# Nanobody substitutions against a streptococcal rRNA methyltransferase

Target, a ribosomal RNA small subunit methyltransferase from Streptococcus, possibly a single domain: MVDYGSQVLLNSLEFNQGETLLDLGCGYGPLGISLAKVQGIKPTMVDINNRAIDLAKQNANKNGVDADIYQSNIYEKVTGTFDHVISNPPIRAGKQVVHAIISESINYLNVGGDLTIVIQKNKVPQVQKRKWKKFSEMLRF

Starting nanobody, numbered sequentially rather than by an antibody scheme: QVQLQESGGGLVQAGGSLRLSCAASGNPFDLILMGWYRQAPGKEREFVAAIFDNGGALYADSVKGRFTISRDNAKNTVYLQMNSLKPEDTAVYYCASLARAYWGQGTQVTVSS

Structure prediction before any mutation:
């Protein structure tokens, strides 16, 4: 059961085999686990909430997904660089969390890597009108 | 492929102003989120400001109220208006595409006291 923003991301993301992915603020794992299952990538998945991390690990195991899952306050414990950073932060996260996700992301991306972030509709529009037609497209940040 | 070219750097007295420009080319989706970073000698590169294609902007706390980021989508150009400059703002300023991690070559800003 994934929310609308996560479903848009899942339908729009295409990764090459062997590319690396950071699922930032993964929650119980809807993005990272779904992408691993559908596209065969091995995500790194982090969240500040230990209960969320416990659930994400359980869900990865239930779905037969190989993933690196651990607690981190945004990028605090993240090492290395990735081809893709994705995030669907909750509305309660606030502007400071969204700011950090965006402003620090380039330090965790390989050259030419992309940032994809879903911003809640009642704060900032996340997708241009044309791209919503199929809803297999999404904004990359 | 994204190409970014900064301009507008220079020497300015404390309290003065400069306006940086970043001419960008590339796939429109790769230019959705553009930004400025800076690196002072002996320090790590730090975030200054970023702007979405719709005009929404983000700022580092150290520059809020003094710097303004803007963009002209017709020209694919991003600007950083820097007012009330301090010696601590001395750095090489880099334009960046945050949606597709590319960097410009940098432009030097030197603020004398």

The site is a target helix carrying H99, I102, S103 and I106, followed by a loop (L109 to V111) and a strand (G112 to L115). The binder's framework and CDR2 cover the helix, while its CDR3 reaches along the loop and strand. All structures and outcomes here are computed predictions, and real binding may differ.

## A99S

Predicted binding for A99S is about level with the starting design, which remains the current lead. Serine keeps this CDR3 position's backbone hydrogen bond to target L115. Its packing on target F141 disappears, as does that of binder A101 on target I106, apparently at little cost.

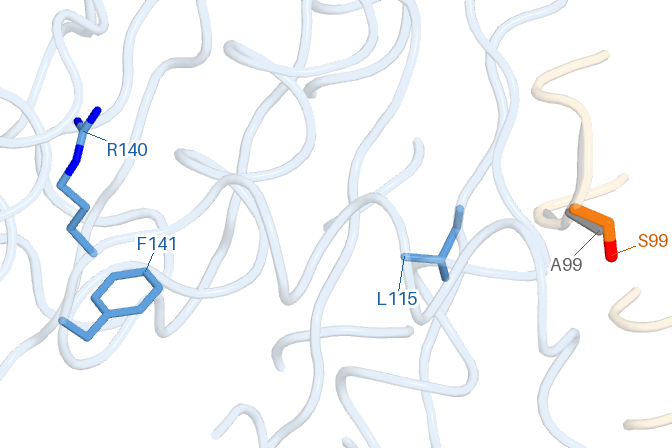
A99S near target L115, R140 and F141, with the old side chain gray, the new one orange and target residues blue. The close-ups each come from a single predicted structure, whose polar contacts are dashed; the text goes by what most predictions agree on, which may be fewer bonds.

## L33F/R100V

In predicted binding, L33F/R100V is a large step back from the current lead, with no reliable pose. Binder L33 in CDR1 only grazes target I102, whereas R100 in CDR3 lies against target G112 and hydrogen-bonds to its backbone. Valine's side chain cannot make that bond, but this design cannot separate the two substitutions.

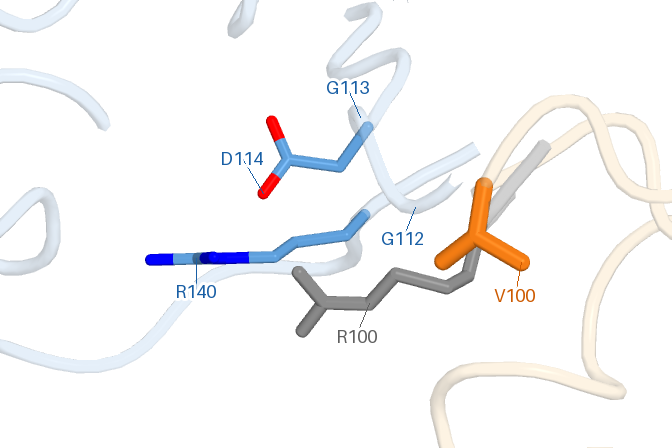
R100V laid onto the earlier pose, near target G112, G113, D114 and R140.

## F52Y

The computed verdict on F52Y is detrimental. Binder F52, in CDR2, has only a glancing contact with target I102, yet adding a hydroxyl leaves the pose uncertain. So light a contact does not explain the loss.

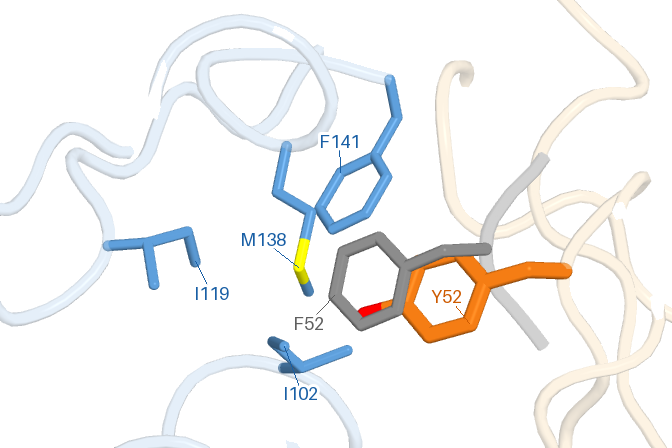
F52Y near target I102, I119, M138 and F141.

## F52L/Y59T

Modelled binding for F52L/Y59T seems weaker than for the current lead, and no dependable pose emerges. Both CDR2 positions lose an aromatic ring. Binder Y59 bonds to target H99 through its backbone, which threonine shares, so any effect there may be indirect.

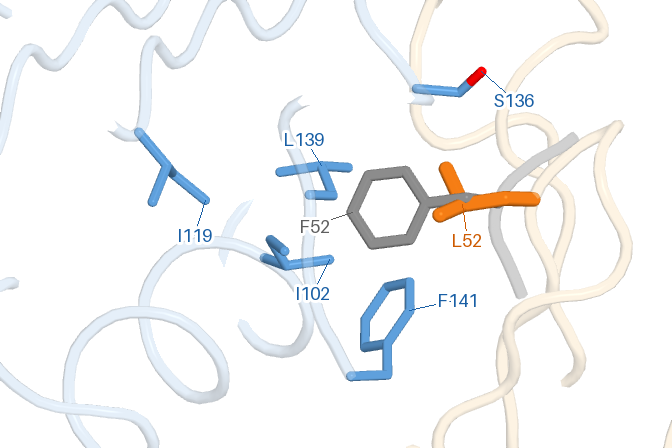
F52L near target I102, I119, S136, L139 and F141.

## Y102W

Y102W is a major setback in predicted binding. Binder Y102, at the end of CDR3, rests on target V111 and G112. With tryptophan the model finds no convincing placement, perhaps because the larger ring fits this turn poorly.

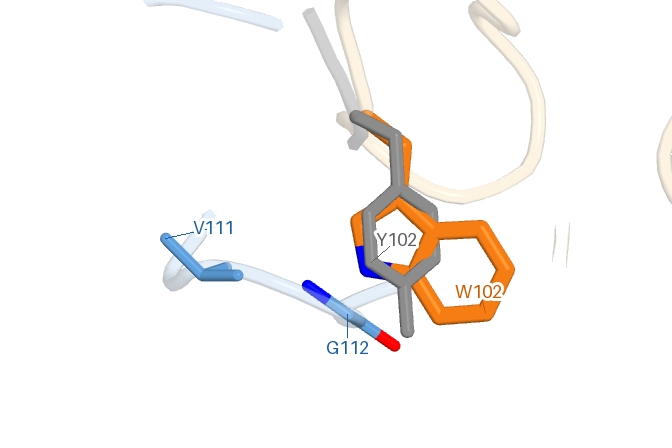
Y102W near target V111 and G112.

## R100N

R100N is predicted to be strongly detrimental, and its pose is unresolved. Removing the arginine ends its like-charge approach to target R140, but evidently brings no net benefit. Asparagine can donate hydrogen bonds, yet may be too short to reproduce the contacts with target G112.

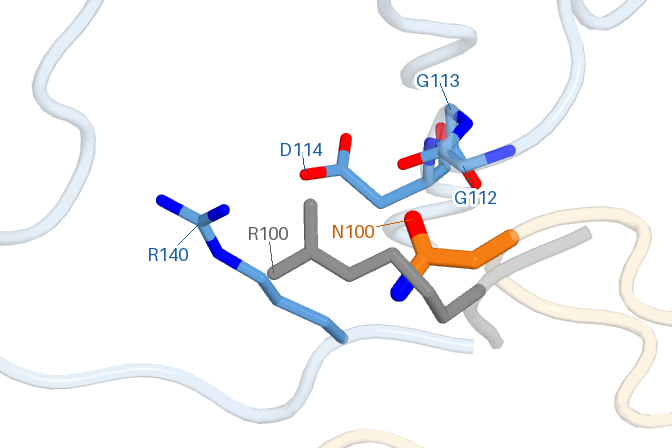
R100N laid onto the earlier pose, near target G112, G113, D114 and R140.

## R100P

Expected binding for R100P falls below the current lead, again without a trustworthy pose. Proline offers no side-chain donor for target G112 and constrains the CDR3 backbone. The contacts do not say why it costs less than asparagine.

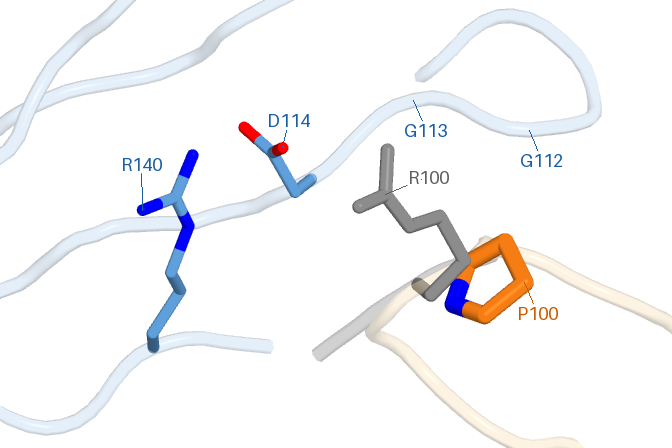
R100P near target G112, G113, D114 and R140.

## F52N/D53N

F52N/D53N is a step backward in modelled binding and has no settled pose. It puts a small polar group in place of the binder ring near target I102 and neutralizes binder D53, which has no steady target contact. Either change could be responsible.

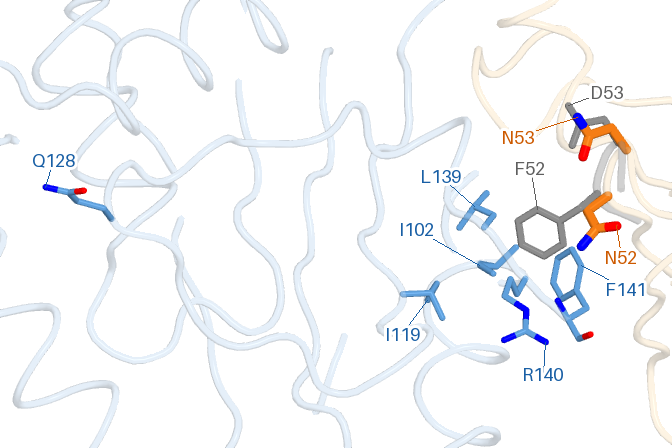
F52N/D53N near target I102, I119, Q128, L139, R140 and F141.

## F29D/R100Q

The prediction for F29D/R100Q is unfavorable, with the binder's placement unclear. Binder F29 in CDR1 has no lasting target contact. Glutamine is long and polar but may still be a poor stand-in for arginine at target G112, although the new aspartate could also contribute.

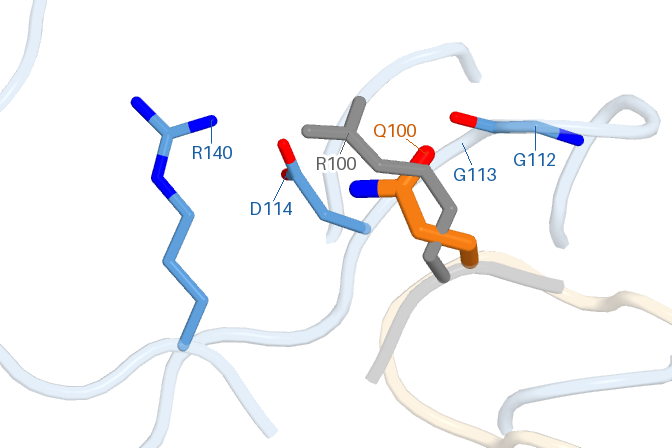
R100Q laid onto the earlier pose, near target G112, G113, D114 and R140.

## R100V

Predicted binding for R100V alone is far below the current lead, and no firm pose is found. Valine is therefore enough to produce a loss like that of L33F/R100V. Together, the designs at binder position 100 suggest that target G112 is best met by arginine's reach and hydrogen-bond donors.

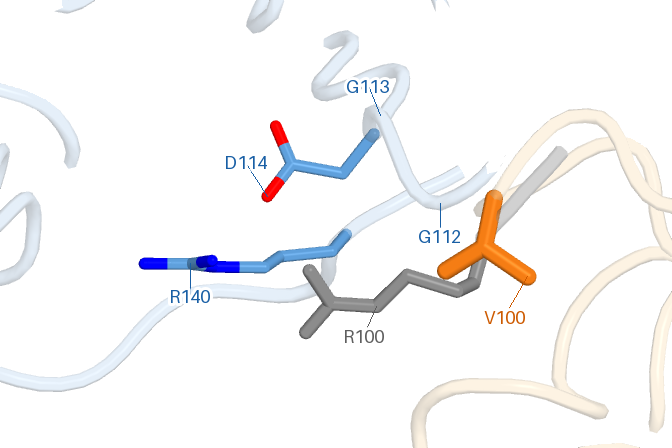
R100V laid onto the earlier pose, near target G112, G113, D114 and R140.

## I32R/L33I

In predicted binding, I32R/L33I improves on the starting design and becomes the current lead. Neither new CDR1 residue touches the target steadily, and the faint contact between binder position 33 and target I102 is gone. The contacts do not explain the gain, and neither substitution can take the credit alone.

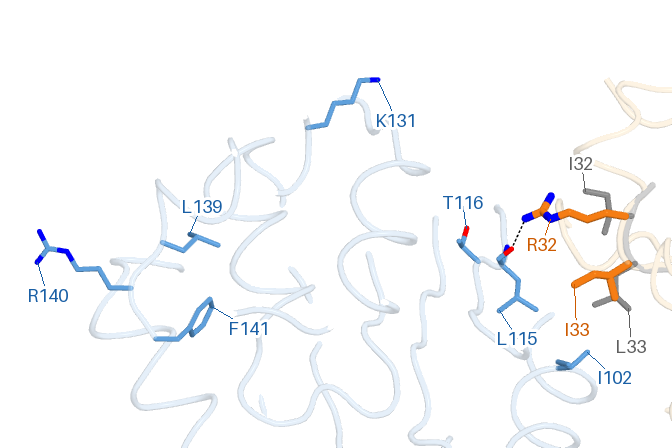
I32R/L33I near target I102, L115, T116, K131, L139, R140 and F141.

## L98M

Added to the current lead, L98M is computed to be detrimental. Both leucine and methionine at this CDR3 position pack on target I102. The branched, less flexible leucine may fit the helix better, though the contacts show no difference.

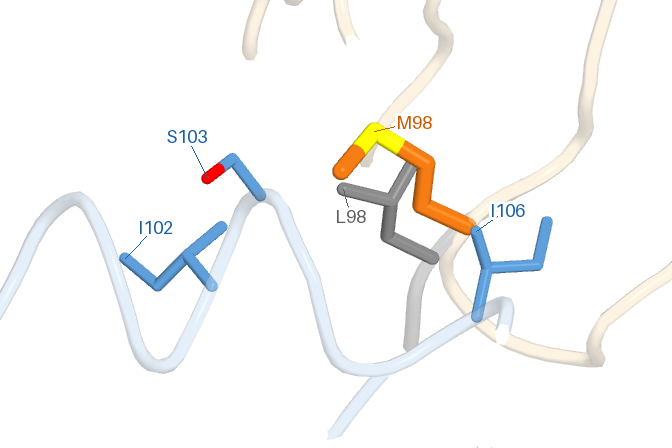
L98M near target I102, S103 and I106.

## Y102W on I32R/L33I

Modelled binding for Y102W on this background is much weaker than for the current lead. Tryptophan still reaches target V111 but loses G112, the pose shifts, and binder A101 comes off target I106. As both tryptophan designs fare badly, the extra bulk probably disturbs how CDR3 sits on the loop.

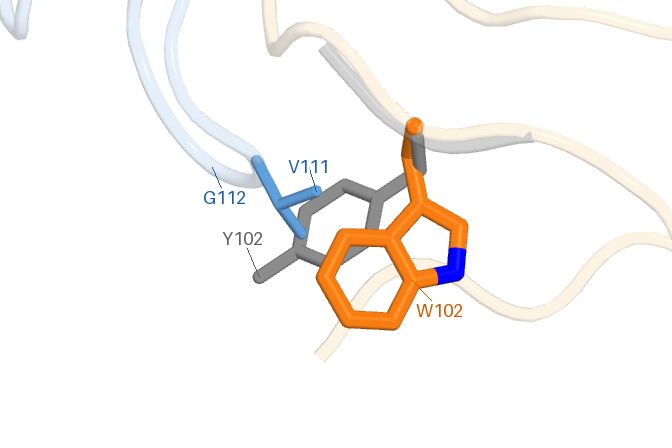
Y102W near target V111 and G112, with the old binder laid onto the new pose.

## L58H/Y59T

L58H/Y59T is a large step backward in expected binding, leaving no credible pose. In the current lead, binder L58 lies against target H99, while Y59 no longer makes a steady contact. A polar histidine may pack less well there, but Y59T appears in both this and an earlier weakened design and could also matter.

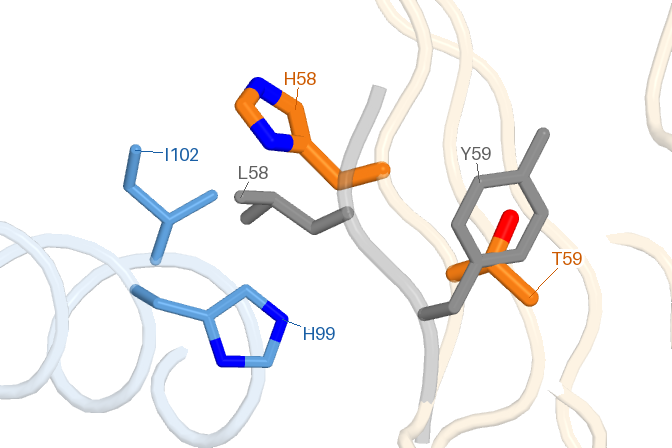
L58H/Y59T near target H99 and I102.

## A101S

The computed verdict on A101S is strongly detrimental, with no well-defined pose. Binder A101 tucks its methyl against target I106 and L109 while its backbone hydrogen-bonds to target G112 and G113. A hydroxyl in this nonpolar spot probably lacks a partner and may unsettle those bonds.

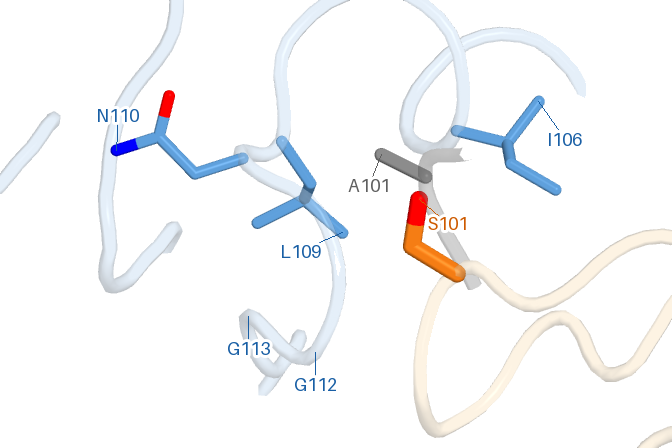
A101S near target I106, L109, N110, G112 and G113.

## L58I

Predicted binding for L58I is stronger than for the current lead, so it is carried forward with I32R/L33I. Isoleucine keeps the CDR2 contact with target H99 and also reaches target I102. Branching closer to the backbone may give a snugger hydrophobic fit on the helix.

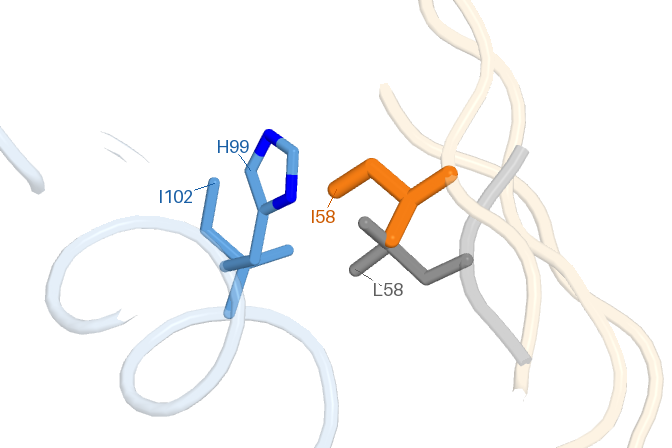
L58I near target H99 and I102.

## A99L

In modelled binding, A99L is an improvement over the current lead and is kept. The backbone hydrogen bond to target L115 persists and the pose shifts. Leucine gains no steady side-chain contact, so the benefit may come from repositioning the binder.

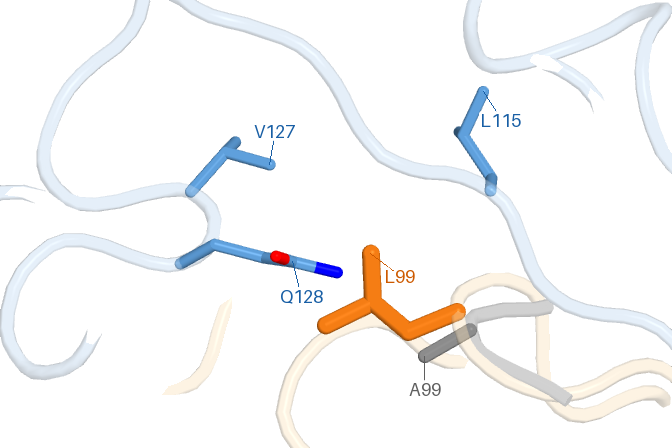
A99L near target L115, V127 and Q128.

## I32R/L33I/L58I/A99L

The best design overall combines these substitutions: QVQLQESGGGLVQAGGSLRLSCAASGNPFDLRIMGWYRQAPGKEREFVAAIFDNGGAIYADSVKGRFTISRDNAKNTVYLQMNSLKPEDTAVYYCASLLRAYWGQGTQVTVSS

It is predicted to bind far better than the start, with a confidently modelled interface. Binder I33 and F52 now pack on target I102, while I58 retains only its contact with target H99. Binder R100 forms a salt bridge with target D114.

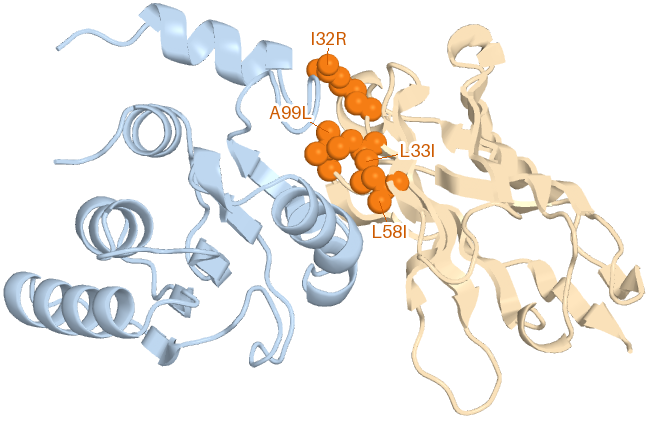
The final complex, with the target pale blue, the binder pale orange and side chains that differ from the start as orange spheres.

## What the target wants

Along the target's loop and strand, the predictions favor a CDR3 that keeps its backbone hydrogen bonds to G112, G113 and L115. They favor arginine at binder position 100 for target G112 and D114, alanine at 101 for target I106 and L109, and tyrosine at 102 for target V111 and G112. Binder position 99 bonds through its backbone and is more tolerant, with leucine the best residue tried.

On the helix, they favor hydrophobic cover: binder I33, F52 and L98 around target I102, and I58 on target H99. Binder R32 is favored together with I33. Framework Y37, F47 and W103 cover target S103 and I106, with Y37 hydrogen-bonding to the S103 backbone, but these positions are untested.

The predictions argue against replacing binder R100, adding a hydroxyl at 52 or 101, and using tryptophan at 102 or methionine at 98. Substitutions tried only in unfavorable pairs, such as L58H and Y59T, remain suspect without being individually ruled out.